User: The target is a colicin immunity domain-containing protein from Enterobacterales.

Target sequence: MNLLRLIDKFLSGDLSALAFEIEYMDAWRSYRDSSDIIKVDEKTQLYIDRVFTALDTYCADPELRDDGDLDENELLSEVIRLNKQWRDVD

Starting binder: HLSLYALVMRTYRLLRKSFLAAGFPLTLATAYDALDVAKERGITTPEEVIQIFRDMRDEWRRRR

Structure prediction before any mutation:
């Protein structure tokens, strides 16, 4: 799954936060528009949805960033947390 | 000077609450859809970007 590969690249430092946002949203929109239906289990669907939400909260431009927005480091911390949660789900 | 990316994302953040309150599911993915439209049309102003989002909402309403 392309979304999972992109998350792994961000976690490993191979993508900047802005590059991750751009590529993740491109892949997510392709997945949304695909006629291929379910590719993943429920736990993985929840994981990729929560990463989507984290990116929705991330703001790359410090001049536009508000109190509730994540910067690059906070985005990384959140995705690390979500990845651990995904791996640890009972 | 704001990039087109920044202009579209700023507009998305300004409109998000009011559009969600009206029942239109506005998300970051919608903002990237709007960015594509803005690029295709050569749009550079906040008013024009707002209109892209309004057109999306109006199209969604017609399909309900």
């Amino acid at each position: 799954m392309n979304l999972l590969r992109l998350i792994d690249k961000f976690l490993s430092g191979d993508l900047s936060a802005l590059a991750f946002e751009i590529e993740y949203m491109d892949a997510w929109r392709s997945y949304r528009d695909s006629s291929d239906i379910i590719k993943v289990d429920e736990k993985t669907q929840l994981y990729i949805d929560r990463v989507f939400t984290a990116l929705d909260t991330y703001c790359a431009d410090p001049e536009l960033r508000d109190d509730g927005d994540l910067d690059e480091n906070e985005l990384l911390s959140e995705v690390i947390r979500l990845n651990k949660q995904w791996r640890d789900v009972d | 000077h704001l990039s087109l990316y920044a202009l579209v994302m700023r507009t998305y953040r300004l409109l998000r609450k009011s559009f969600l309150a009206a029942g239109f599911p506005l998300t970051l993915a919608t903002a990237y859809d709007a960015l594509d439209v803005a690029k295709e049309r050569g749009i550079t102003t906040p008013e024009e970007v707002i209109q892209i989002f309004r057109d999306m909402r109006d199209e969604w309403r017609r399909r309900r």

Every structure and binding outcome here is predicted from a modelled interface, not measured.

The first round mutates the binder with Arg13Ile/Leu28Val. Arg13 contacts target Tyr58, Cys59 and Asp69, while Leu28 rests against target Glu21, Met25 and Asp56. What happens?

Expert: The predicted loss is large, and the starting design remains the running best. No reliable bound arrangement emerges, so contacts cannot tell us which mutation is responsible.

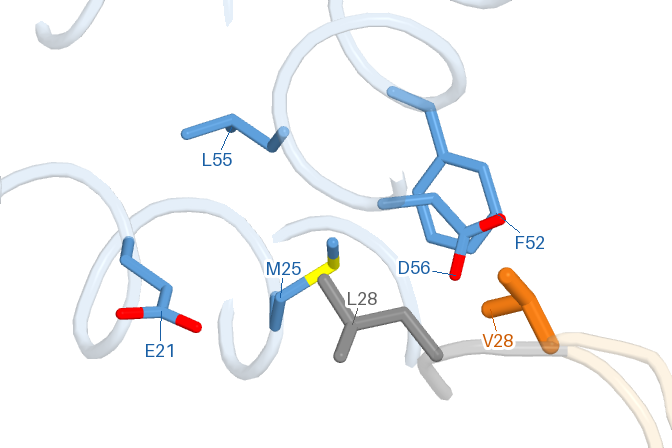
Leu28Val is shown with the old side chain gray, the new one orange and target residues, including Glu21, Met25 and Asp56, blue. Dashes in these pictures mark polar contacts in a single prediction; some don't hold up in repeat predictions, and the text doesn't count them.

User: What about Leu2Phe/Arg16Phe? Loop residue Leu2 has no lasting target contact, and Arg16 in helix 1 forms a salt bridge with target Asp56.

Expert: This also gives a large predicted loss. The binder cannot be placed with confidence. Removing the charge pair may contribute, but neither mutation is tested alone.

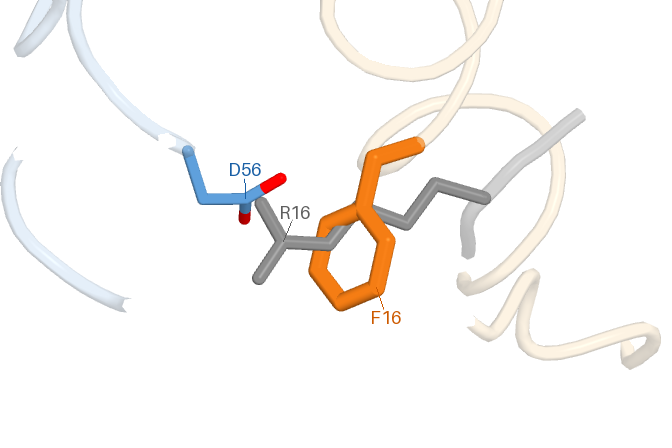
Arg16Phe is shown with target Asp56.

User: And Tyr5His/Ala29Val? Tyr5 in helix 1 hydrogen-bonds to target Glu21, and Ala29 in helix 2 meets target Arg29 and Phe52.

Expert: Predicted binding is about unchanged, so neither is kept. His5 only grazes the target, while Val29 adds contact with target Trp28. Extra packing may offset the missing hydrogen bond.

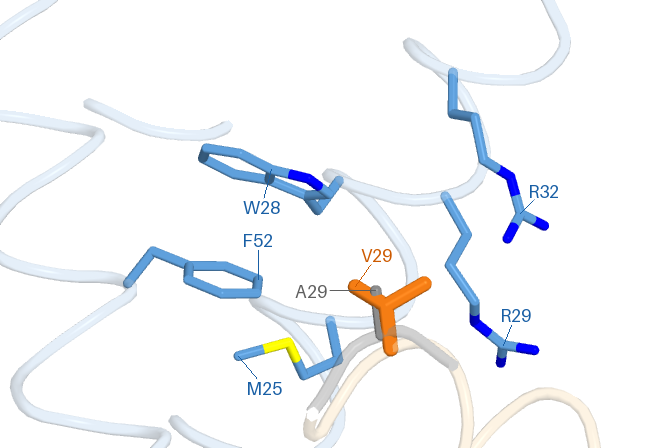
Ala29Val appears beside target Trp28, Arg29 and Phe52.

User: Next is Arg13Lys/Thr27Ser/Leu28Lys. Arg13 pairs with target Asp69, loop residue Thr27 touches target Phe52, and Leu28 lies against target Glu21, Met25 and Asp56.

Expert: A predicted gain makes this the running best. Lys13 pairs with target Asp66 and Asp69, and Ser27 still touches Phe52. Lys28 preserves the packing while adding a salt bridge to target Glu21 and hydrogen bonds to the target backbone at Leu55 and Tyr58. Its long chain and charged tip plausibly suit this acidic site, though the credit cannot be divided.

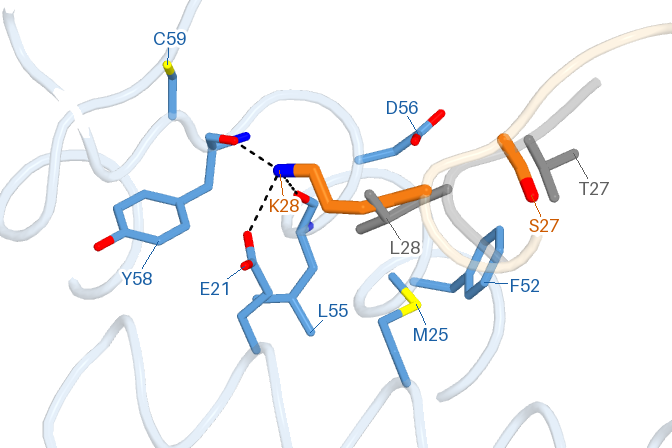
Leu28Lys and Thr27Ser are drawn with target Glu21, Phe52, Leu55 and Tyr58.

User: How does Tyr5Arg/Ala6Gln fare? Tyr5 contacts target Leu18 and Glu21, while Ala6 just brushes target Leu64.

Expert: It brings a predicted gain, and both mutations carry forward. Arg5 stays against target Leu18 and forms a salt bridge with target Asp61, to which Gln6 hydrogen-bonds. Binder Lys13 also picks up target Cys59. Engaging the acidic loop probably explains the benefit.

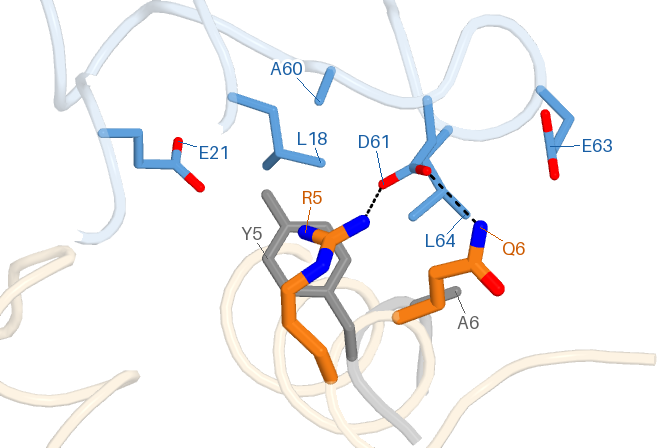
Tyr5Arg and Ala6Gln appear with target Leu18, Glu21, Asp61 and Leu64.

User: What about Ser27Val/Asp33Gln? Ser27 touches target Phe52, and Asp33 in helix 2 pairs with target Arg29 and Arg32.

Expert: The result is a predicted loss. Val27 still meets Phe52, but Gln33 merely rests against Arg29. The missing salt bridges are the likelier cause.

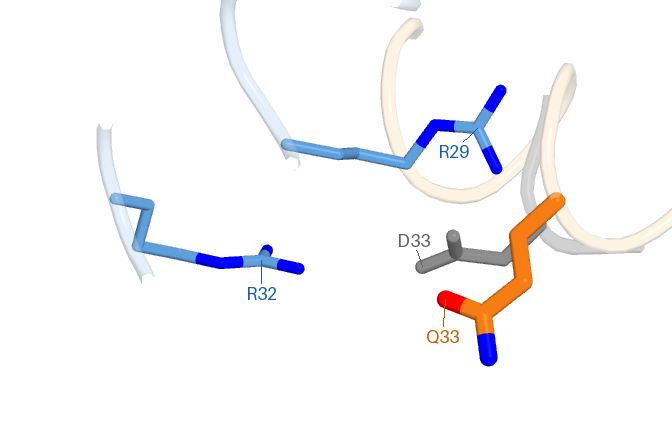
Asp33Gln is shown with target Arg29 and Arg32.

User: And Lys13Arg/Arg16Tyr? Lys13 touches target Cys59 and Leu64 and pairs with Asp66 and Asp69, while Arg16 pairs with target Asp56.

Expert: Together they give a predicted loss. Arg13 keeps the salt bridges but trades its packing for a hydrogen bond to the Leu64 backbone. Tyr16 finds no steady partner, so losing the Asp56 pairing may be the main cost.

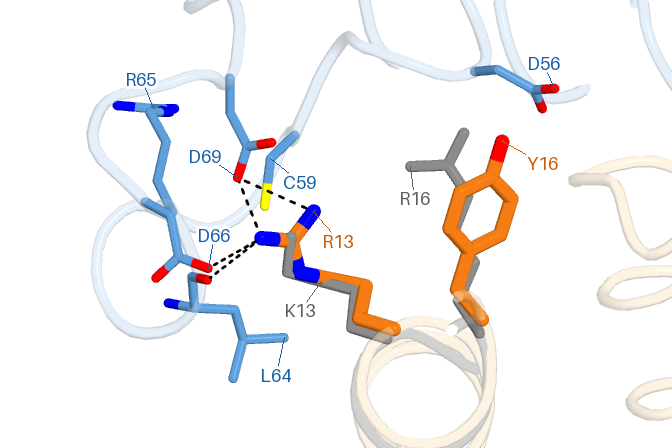
Lys13Arg and Arg16Tyr appear with target Asp56, Leu64, Asp66 and Asp69.

User: Next is Lys28Met/Ala29Met. Lys28 pairs with target Glu21 and bonds to the target backbone, and Ala29 meets target Arg29 and Phe52.

Expert: The prediction is roughly level, and the running best stands. Met28 keeps the packing without lysine's polar side-chain bonds, while Met29 also reaches target Trp28 and Arg32. Broader packing may compensate, as may a new salt bridge from binder Arg5 to Glu21.

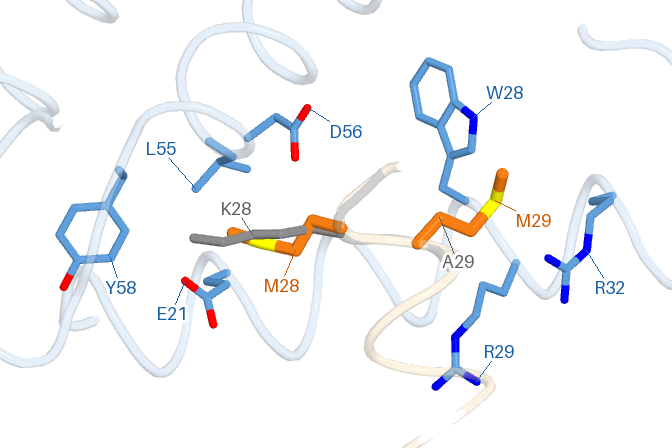
Lys28Met and Ala29Met are drawn with target Glu21, Trp28, Arg32 and Leu55.

User: What does Ala29Asp/Tyr32Ile do? Ala29 sits against target Arg29 and Phe52. Tyr32 in helix 2 hydrogen-bonds to target Glu21 and lies across Ile22, Met25 and Arg29.

Expert: A large predicted loss follows. There is no dependable complex to inspect, but putting a charge beside Phe52 while removing a broad aromatic contact could disrupt this face.

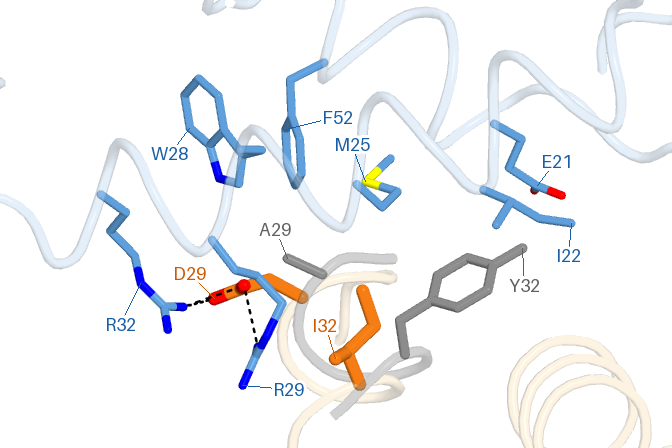
Tyr32Ile and Ala29Asp appear with target Glu21, Met25, Arg29 and Phe52.

User: And Tyr12Phe/Tyr32Glu? Tyr12 in helix 1 hydrogen-bonds to target Asp56, and Tyr32 spans the target helix from Glu21 to Arg29.

Expert: Here too the predicted loss is large. Phe12 hardly reaches Asp56, Glu32 retains only Arg29, and binder Arg5 and Gln6 let go of target Asp61. Glutamate probably cannot replace the ring's packing and may be repelled by Glu21.

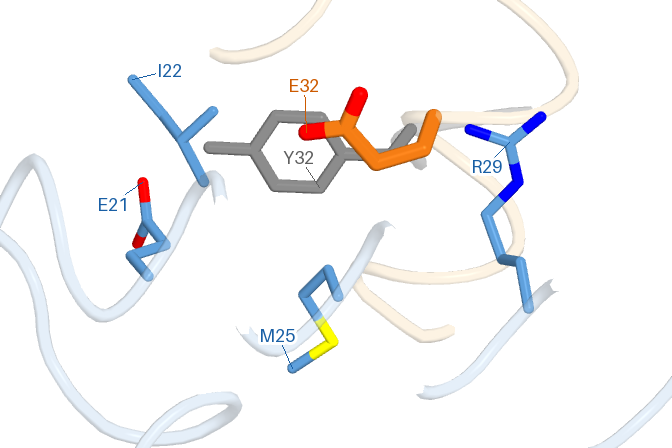
Tyr32Glu is shown with target Glu21, Ile22, Met25 and Arg29.

User: How about Lys13Tyr/Ser27Leu/Asp36Tyr? Lys13 pairs with target Asp66 and Asp69, Ser27 touches target Phe52, and Asp36 in helix 2 pairs with target Arg29.

Expert: That combination is a predicted loss. Both tyrosines touch the target but cannot form salt bridges, and Leu27 leaves Phe52. Binder Arg16 takes up Asp66 and Asp69, while the links to target Asp61 disappear. Poorer charge pairing is one plausible reason.

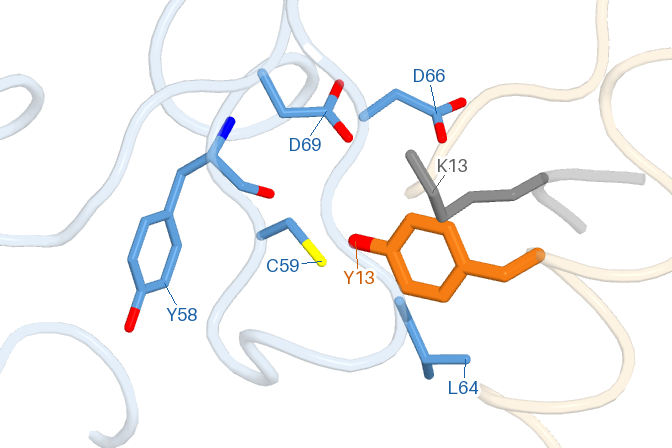
Lys13Tyr appears with target Tyr58, Cys59, Leu64, Asp66 and Asp69.

User: Next is Gln6Glu/Lys13Arg/Ala29Asp. Gln6 bonds to target Asp61, Lys13 pairs with target Asp66 and Asp69, and Ala29 meets target Arg29 and Phe52.

Expert: A loss is predicted. Arg13 keeps lysine's contacts and Asp29 gains a salt bridge to target Arg32, but binder Glu6 and Arg5 both lose Asp61. Repulsion between Glu6 and that aspartate may outweigh the new pairing.

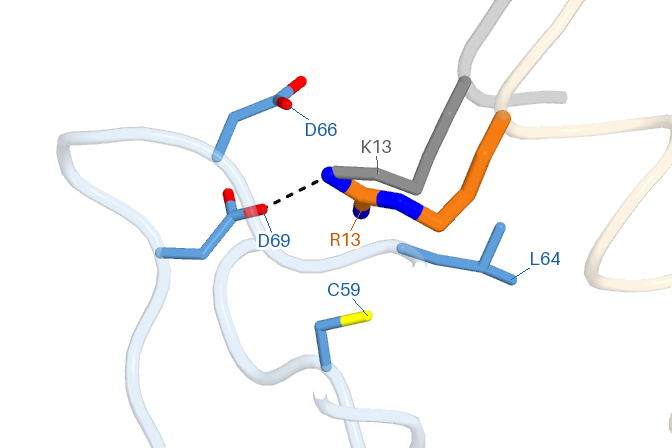
Lys13Arg is drawn with target Cys59, Leu64, Asp66 and Asp69.

User: What about Gln6Ser/Ala29Gly, where Gln6 again starts against target Asp61 and Ala29 against target Arg29 and Phe52?

Expert: It produces a large predicted loss. Both smaller residues only skim the target. Serine seems too short for the hydrogen bond, and glycine may loosen helix 2 as well as giving up packing.

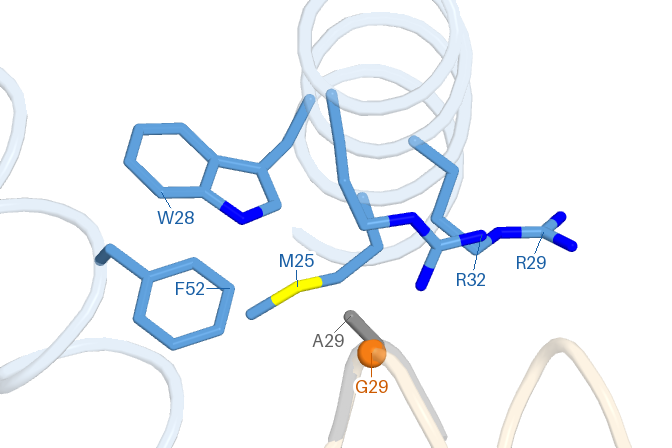
Ala29Gly appears with target Met25, Arg29, Arg32 and Phe52.

User: And Lys13Arg/Lys28Gln/Asp33Ser? These positions form salt bridges with target Asp66 and Asp69, with Glu21, and with Arg29 and Arg32, respectively.

Expert: The round ends in a large predicted loss. Of those bridges, only the one to Asp69 survives. Gln28 hydrogen-bonds to the target backbone and Ser33 to Arg29, but these bonds apparently cannot replace so much charge pairing at once.

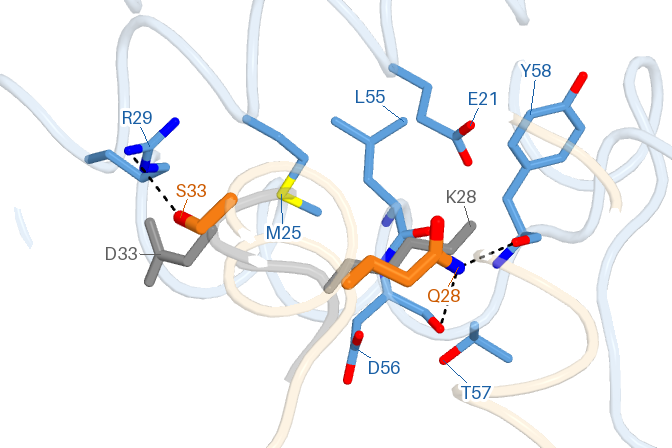
Lys28Gln and Asp33Ser are shown with target Glu21, Arg29, Leu55, Asp56 and Tyr58.

User: How does Arg16Phe/Tyr32Ala fare? Arg16 pairs with target Asp56, and Tyr32 covers target Glu21, Ile22, Met25 and Arg29.

Expert: It suffers a large predicted loss. Phe16 makes no stable contact, Ala32 reaches only Arg29, and the binder releases target Asp61. Both the missing charge and the missing ring could contribute.

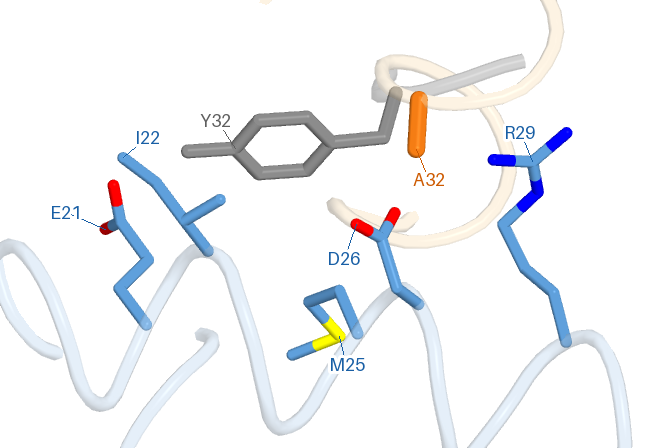
Tyr32Ala appears with target Glu21, Ile22, Met25 and Arg29.

User: What about Tyr12Phe/Thr30Leu? Tyr12 hydrogen-bonds to target Asp56, and Thr30 in helix 2 has no lasting target contact.

Expert: This is a predicted gain and becomes the running best. Phe12 only brushes Asp56, and Leu30 scarcely reaches target Arg32, so the contacts do not explain it. The result does suggest that Tyr32Glu drove the earlier loss involving Tyr12Phe.

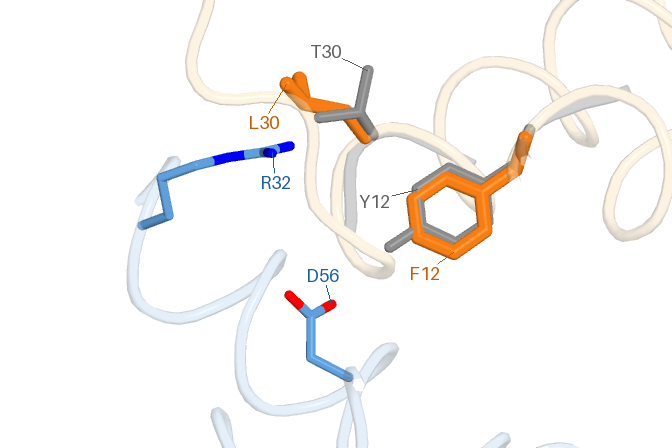
Tyr12Phe and Thr30Leu are drawn with target Arg32 and Asp56.

User: And Arg10Ser/Ala22Glu, both in helix 1? Arg10 leans on target Leu64, and Ala22 has no steady partner on the target.

Expert: Little changes in predicted binding, so neither is kept. Ser10 still touches Leu64 and Glu22 remains unengaged, suggesting that position 10 does not need its charge.

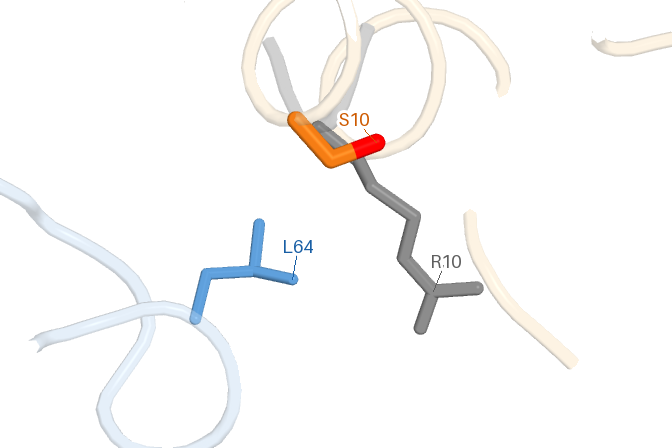
Arg10Ser is shown with target Leu64.

User: What does Tyr32Phe/Asp33Lys do? Tyr32 hydrogen-bonds to target Glu21 and lies along its helix, while Asp33 pairs with target Arg29 and Arg32.

Expert: The prediction is a large loss. Phe32 keeps most of the packing without the hydrogen bond, Lys33 touches Arg29 with no salt bridge, and binder Ser27 and Ala29 lose target Phe52. Lysine is probably repelled by the arginines, though the missing hydroxyl may also matter.

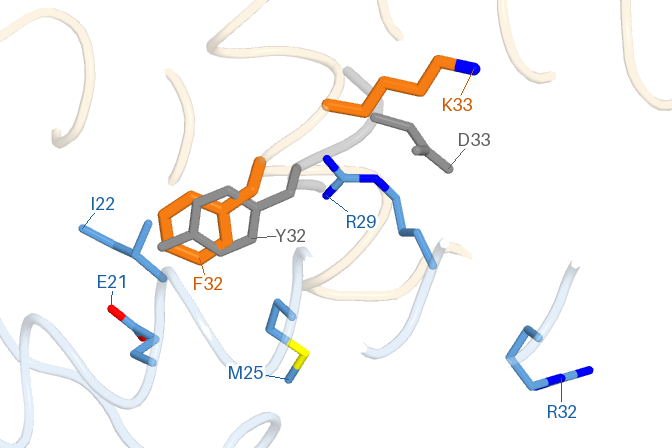
Tyr32Phe and Asp33Lys appear with target Glu21, Met25, Arg29 and Arg32.

User: Which design is best overall, and what does this target want from a binder?

Expert: The best carries Tyr5Arg/Ala6Gln/Tyr12Phe/Arg13Lys/Thr27Ser/Leu28Lys/Thr30Leu, a large predicted gain over the start, with a confidently modelled interface.

Final binder: HLSLRQLVMRTFKLLRKSFLAAGFPLSKALAYDALDVAKERGITTPEEVIQIFRDMRDEWRRRR

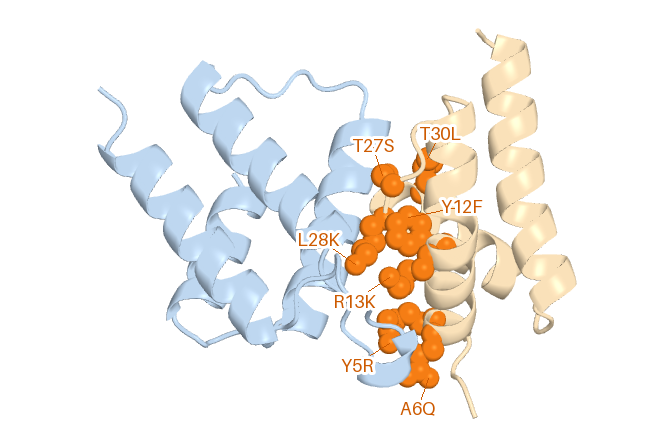
The final complex shows the target in pale blue and the binder in pale orange, with mutated side chains as orange spheres.

The predictions favor matching the target's charges patch by patch. On binder helix 1, that means Arg5 and a neutral hydrogen-bonding Gln6 at target Asp61, Lys13 at target Asp66 and Asp69, and Arg16 at target Asp56. On helix 2, it means acidic Asp33 facing target Arg29 and Arg32, with Asp36 also pairing with Arg29.

They also favor a long side chain at binder position 28, either lysine or, alongside Met29, methionine. Binder Tyr32 supplies a ring over target Ile22 and Met25 and a hydrogen bond to Glu21. Near target Phe52, the binder does well with a small Ser27 and a nonpolar position 29, where alanine suffices.

The changes to avoid, inferred from combined mutations, are replacing binder Tyr32, putting aromatics at 16, removing or reversing the charge at 33, adding an acid at 6, and placing glycine or aspartate at 29.